The target is a DUF1934 domain-containing protein from Amylolactobacillus, or possibly one domain of it: MQLVQVRVKTTITQGPETESFEFSERGQLEELDGKFILNYRESGTIPVRIETMGNKVELKRGVAPANYSKLHFAVGQRVSTEYVVDGQTMEIATQTKSIKRSQPDVQSEKIVIEYDLYTGVNLVGNYFFELIFTK

The starting design is a 91-residue helical minibinder: ERERERDDSRLKFIIALLKYLDYYLLGSGSNPDARLYDAHQSISLLLVIVKNMSDEDREEVLRRFEKYADEEDDEELKKLIRRYLRRLERQ

The site lies mostly on the target's β-strands. Binder helix 1 faces a largely hydrophobic patch around target Tyr83, Val85 and Met90, helix 2 lies across target Phe21, Phe23 and Arg61, and helix 4 meets target Glu17 and Glu19.

Every structure and outcome here comes from computer prediction, with nothing measured in the lab. Each round modifies the best design so far, the incumbent, and is compared with it.

## Round 1: Positions 48 and 87

What do Val48Tyr in helix 2 and Arg87Asn in helix 4 do together?

Prediction: Binding is much weaker. Val48 sits against target Thr119, Asn122 and Val124, and Arg87 against target Glu17. The variant cannot be placed reliably, so crowding by tyrosine and loss of positive charge both remain possible causes.

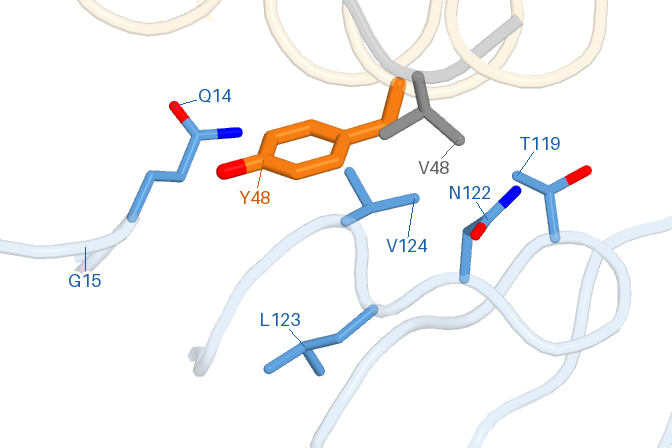
Val48Tyr near target Thr119, Asn122 and Val124, with the old side chain gray, the new one orange and target residues blue. The close-ups each come from a single predicted structure, whose polar contacts are dashed; only those that persist from model to model count as bonds in the text.

## Round 2: Positions 17 and 37

How does the binder fare with Leu17Val and Tyr37Phe?

Prediction: It is less likely to bind. Val17 still touches target Val85. Phe37, lacking the hydroxyl, keeps target Phe21 and Arg61 but trades Phe23 for Thr10 and Ile12. Binder Arg83 also loses its salt bridge to target Glu19. Either replacement could be responsible.

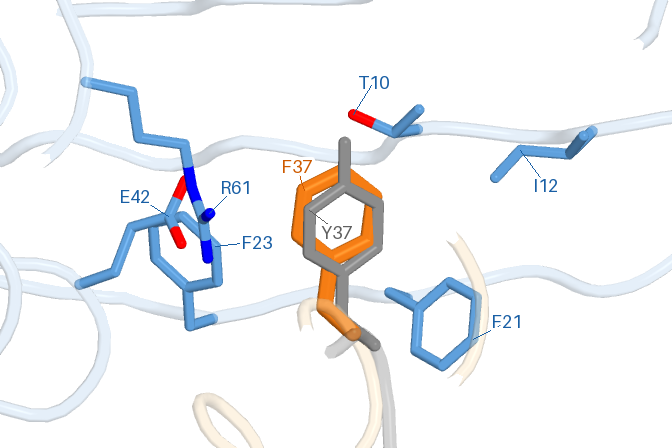
Tyr37Phe among target Thr10, Ile12, Phe21, Phe23 and Arg61.

## Round 3: Positions 83 and 87

What follows from Arg83Phe and Arg87Leu in helix 4?

Prediction: Binding weakens sharply. The arginines meet target Glu19 and Glu17, respectively. The new binding geometry is uncertain, but hydrophobic side chains probably make poor partners for this acidic patch.

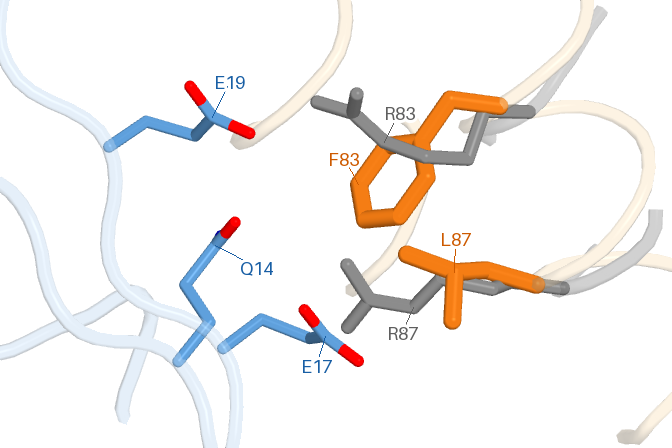
Arg83Phe and Arg87Leu beside target Gln14, Glu17 and Glu19.

## Round 4: Position 17

What about Leu17Trp alone?

Prediction: The replacement is harmful. Leu17 rests on target Val85, whereas the tryptophan variant has no dependable placement. Leucine may simply fit best here, though round 2 does not isolate the effect of going smaller.

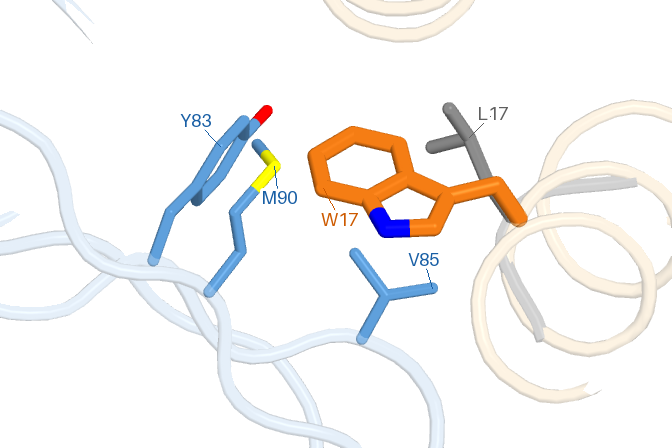
Leu17Trp near target Tyr83, Val85 and Met90.

## Round 5: Position 13

How does Phe13Leu in helix 1 compare?

Prediction: Binding is about the same. Phe13 spreads over target Tyr83, Val85, Gln88, Thr89 and Met90, while leucine retains only Met90. The contacts do not explain why this costs so little.

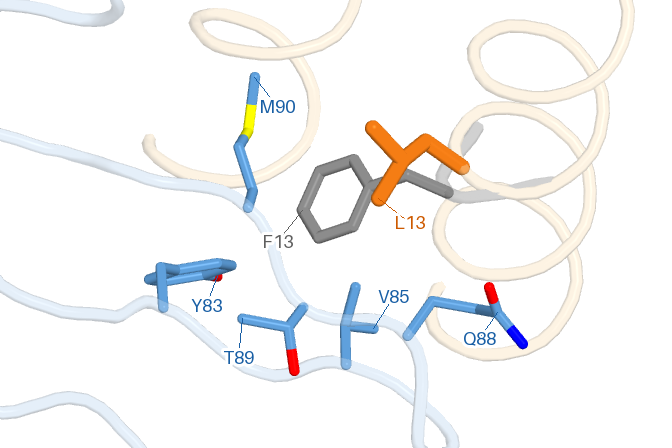
Phe13Leu against target Tyr83, Val85, Gln88, Thr89 and Met90.

## Round 6: Positions 16 and 45

What happens with Ala16Met and Leu45Val?

Prediction: The design is far less likely to bind. Ala16 lies close against target Val85 and Gln88, and Leu45 touches target Tyr83. Methionine may be too large or valine too short, but no trustworthy complex emerges to tell us.

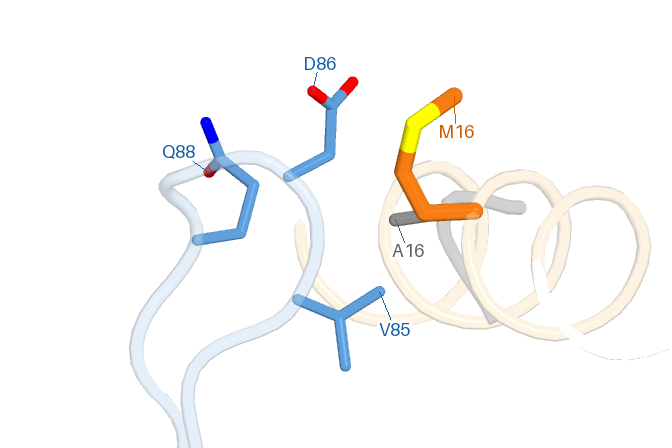
Ala16Met beside target Val85, Asp86 and Gln88.

## Round 7: Position 41

What does Gln41Leu do in helix 2?

Prediction: It is harmless. Glutamine hydrogen-bonds to target Tyr127, while leucine leans on target Tyr83 instead. Hydrophobic contact may make up for the lost bond.

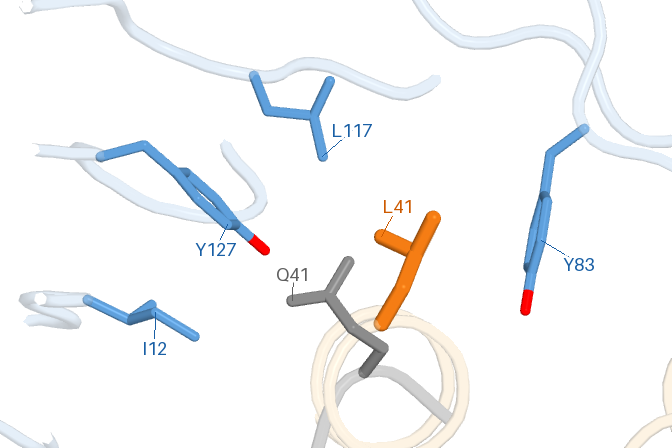
Gln41Leu near target Tyr83 and Tyr127.

## Round 8: Position 34

How does Ala34Arg, also in helix 2, fare?

Prediction: Binding hardly changes. Alanine only grazes target Ser43 and Ile46. Arginine reaches target Phe23 and Ser43 and forms a salt bridge with Glu25. Elsewhere, binder Tyr37, Gln41 and Arg90 gain contacts with target Glu42, Tyr83 and Glu17, respectively. More contacts need not mean a better design.

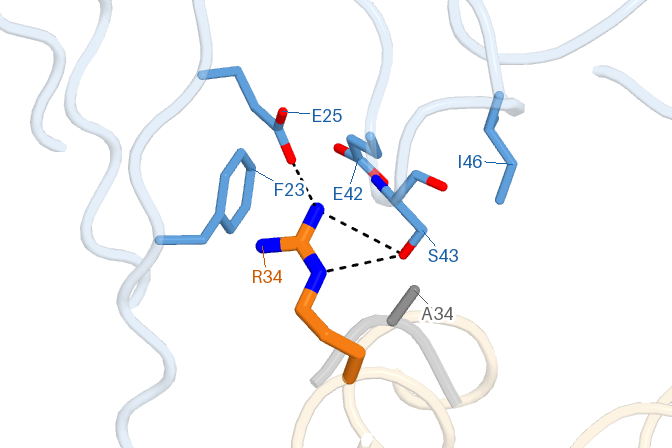
Ala34Arg near target Phe23, Glu25, Ser43 and Ile46.

## Round 9: Position 24

What is the effect of Tyr24Phe in helix 1?

Prediction: The replacement is neutral. Neither ring makes lasting contact with the target, so the hydroxyl probably contributes little.

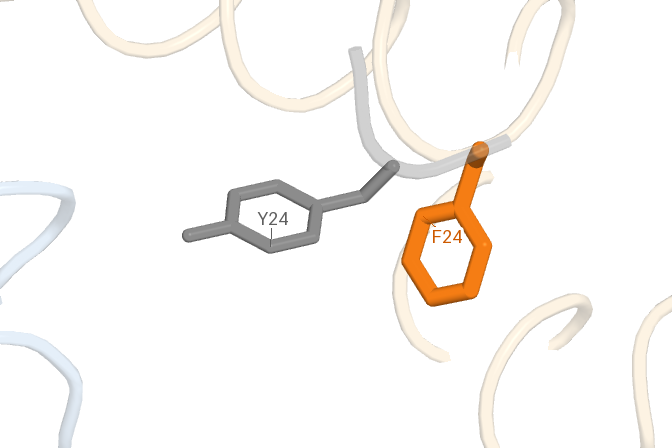
Tyr24Phe, with the old binder laid onto the new pose and no target residue close enough to draw.

## Round 10: Position 65

And Phe65Leu in helix 3?

Prediction: The design is about as likely to bind. Neither side chain consistently touches the target, and the binder appears to tolerate the smaller one.

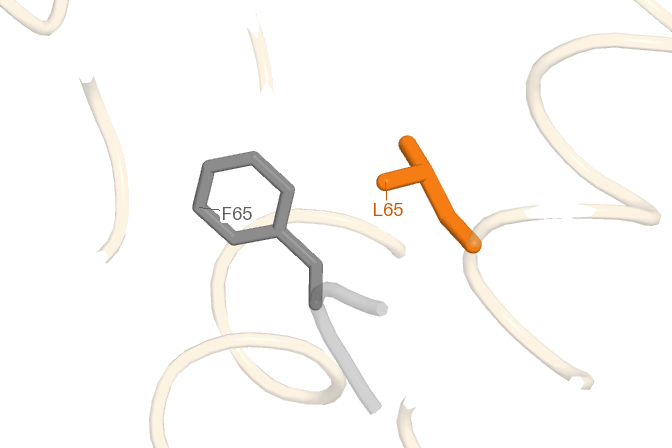
Phe65Leu, with the old binder overlaid on the new pose and no target residue near enough to show.

## Round 11: Positions 30 and 49

What comes of Ser30Gln in a loop and Ile49His in helix 2?

Prediction: Binding stays level. Position 30 remains free of steady target contact. His49 reaches target Met90, which Ile49 does not reliably do here, without evident benefit.

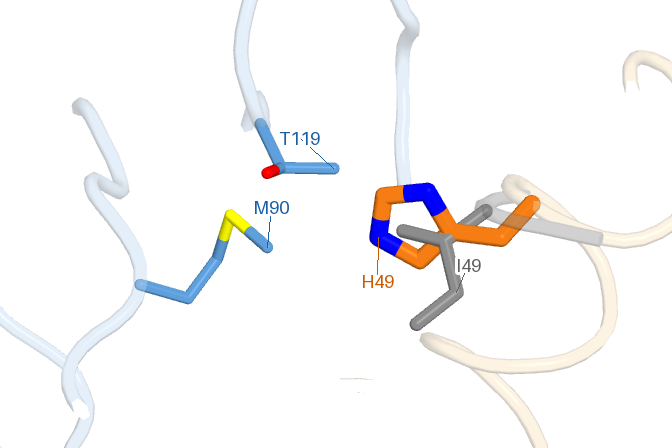
Ile49His near target Met90 and Thr119.

## Round 12: Positions 45 and 87

How do Leu45Arg and Arg87Gln fare together?

Prediction: The pair is very harmful. It puts charge where leucine meets target Tyr83 and removes charge beside target Glu17. Both changes plausibly hurt, but the variant's position on the target is unresolved.

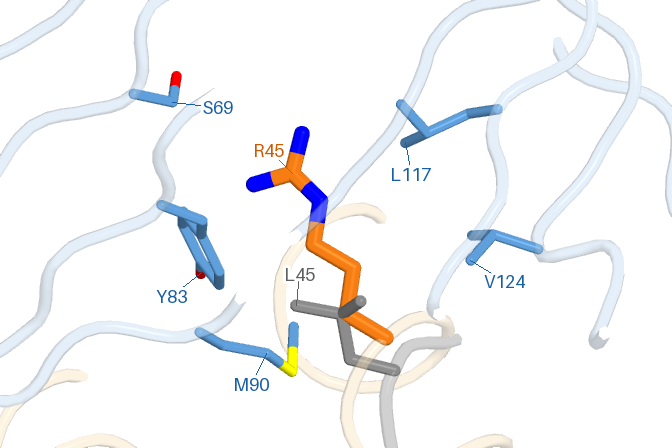
Leu45Arg near target Tyr83, Met90 and Val124.

## Round 13: Position 38

What does Asp38Glu do in helix 2?

Prediction: Binding is stronger, and this design becomes the incumbent. Aspartate forms a salt bridge with target Arg61. Glutamate, one carbon longer, hydrogen-bonds to target Thr45, touches Ile46 and meets Arg61 through a backbone hydrogen bond. That extra reach may explain the gain.

Binder Gln41 also picks up target Tyr83, and binder Arg90 pairs with target Glu17, though both contacts appear in round 8 without benefit.

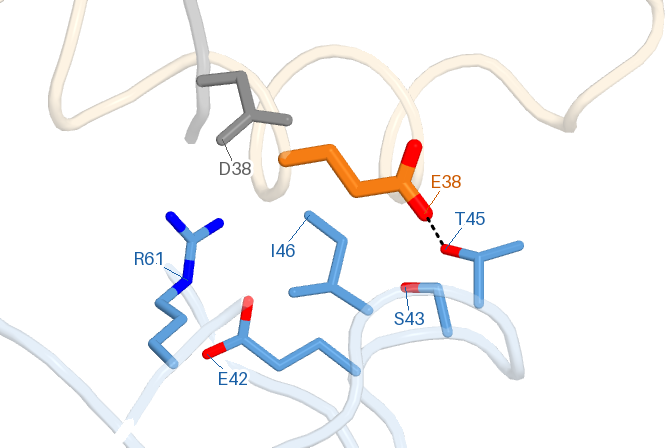
Asp38Glu beside target Thr45, Ile46 and Arg61.

## Round 14: Position 20

With Glu38 in place, what does Tyr20Met do?

Prediction: It makes little difference. Tyrosine touches target Asn67 and Val85, and methionine keeps Val85. A flexible hydrophobic chain seems to serve as well as the ring.

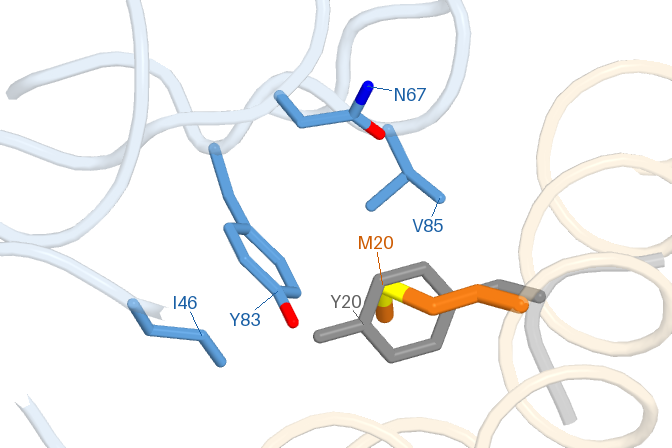
Tyr20Met near target Asn67 and Val85.

## Round 15: Positions 19 and 83

What happens with Lys19Val and Arg83Tyr?

Prediction: Binding is far weaker. The salt bridges from Lys19 to target Asp86 and from Arg83 to target Glu19 both disappear. Valine finds no steady partner, while tyrosine hydrogen-bonds to target Glu17. Binder Ser44 and Leu80 also lose hold of target Gln14 and Glu19, respectively. Lost charge pairing is a likely cause, though neither replacement is tested alone.

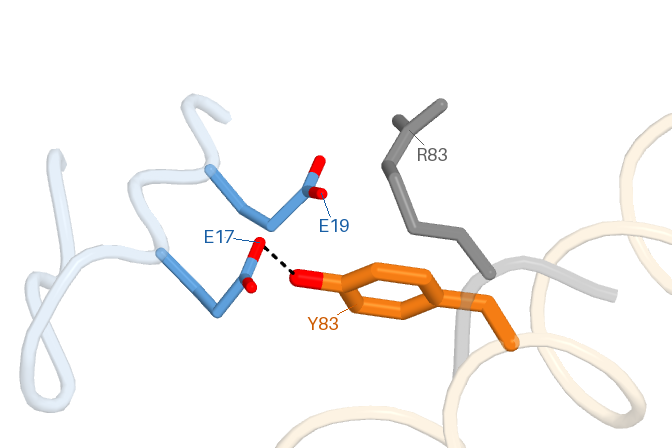
Arg83Tyr beside target Glu17 and Glu19.

## Round 16: Positions 44 and 80

What about Ser44Val in helix 2 with Leu80Gln in helix 4?

Prediction: The design is much more likely to bind and becomes the incumbent. Val44 keeps serine's backbone hydrogen bond with target Gln14 and adds packing against Ile12 and Gln14. Gln80 hydrogen-bonds to target Glu19, which leucine merely touches. Each seems better matched to its surroundings, but the credit belongs to the pair.

Binder Tyr84 and Arg87 also gain a hydrogen bond and a salt bridge, respectively, to target Glu19. Binder Tyr37 trades target Thr10 for Glu22, while binder Ser42 and Val48 let go of target Tyr83 and Asn122.

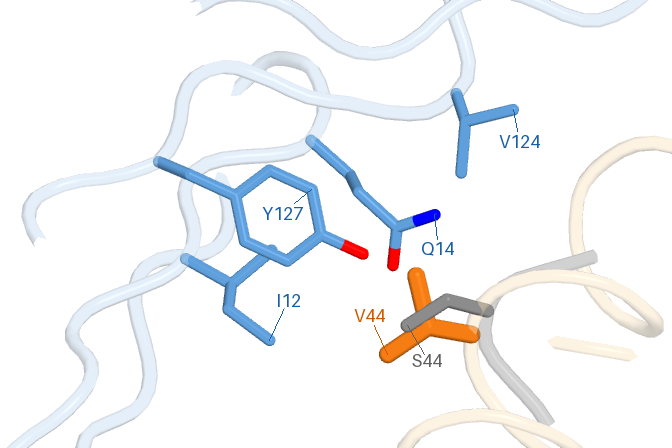
Ser44Val near target Ile12 and Gln14.

## Round 17: Position 87

How does Arg87Trp fare on this incumbent?

Prediction: Binding drops steeply. Arginine hydrogen-bonds to target Gln14, lies along Glu17 and forms a salt bridge with Glu19. Tryptophan engages only Glu17, and binder Tyr37 loses target Glu22. This isolated change suggests that arginine's charge and reach matter, consistent with the paired Asn, Leu and Gln replacements here.

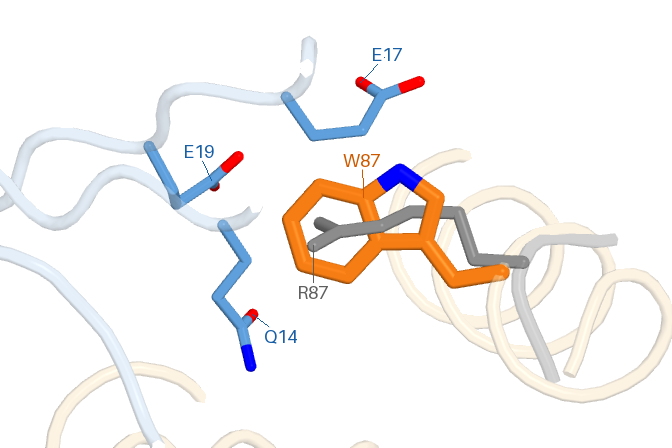
Arg87Trp beside target Gln14, Glu17 and Glu19.

## What this target wants

The best design comes from round 16 and carries Asp38Glu, Ser44Val and Leu80Gln. Its interface is confidently modelled, and its predicted binding is much stronger than the starting design's: ERERERDDSRLKFIIALLKYLDYYLLGSGSNPDARLYEAHQSIVLLLVIVKNMSDEDREEVLRRFEKYADEEDDEELKKQIRRYLRRLERQ

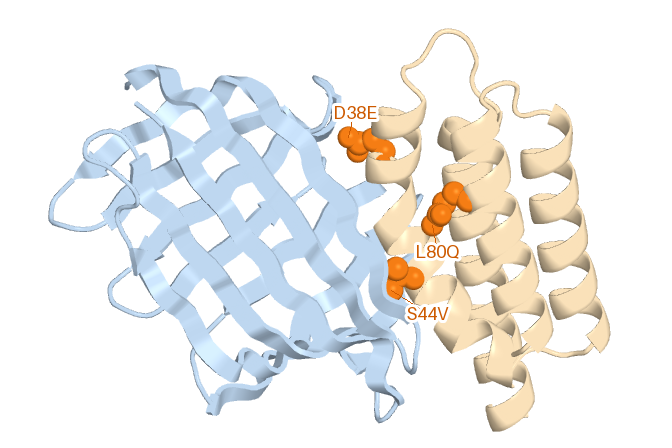
The final complex, with the target pale blue, the binder pale orange and the side chains that differ from the start as orange spheres.

At target Glu17 and Glu19, the predictions favor positive charges and hydrogen-bond donors: binder Arg87 most clearly, accompanied by Gln80, Tyr84 and Arg90. Every variant lacking Arg87 or Arg83 fares much worse, although Arg83 is only replaced in pairs and makes no steady contact in the final complex.

In helix 2, they favor Glu38, which ends up in a salt bridge with target Arg61 despite the like charge of nearby target Glu42. They also favor Val44 against target Ile12, at least alongside Gln80. Binder Tyr37 covers target Phe21 and Phe23.

Around target Tyr83, Val85, Met90 and Val124, the predictions favor hydrophobic side chains that fit: binder Ala16, Leu17, Leu45 and Val48, with Lys19 reaching target Asp86. Binder positions 13 and 20 tolerate other hydrophobic residues. The changes to avoid are tryptophan at 17, loss of positive charge facing the acidic patch and, on evidence from pairs only, bulk at 16 or 48 and a shorter or charged side chain at 45.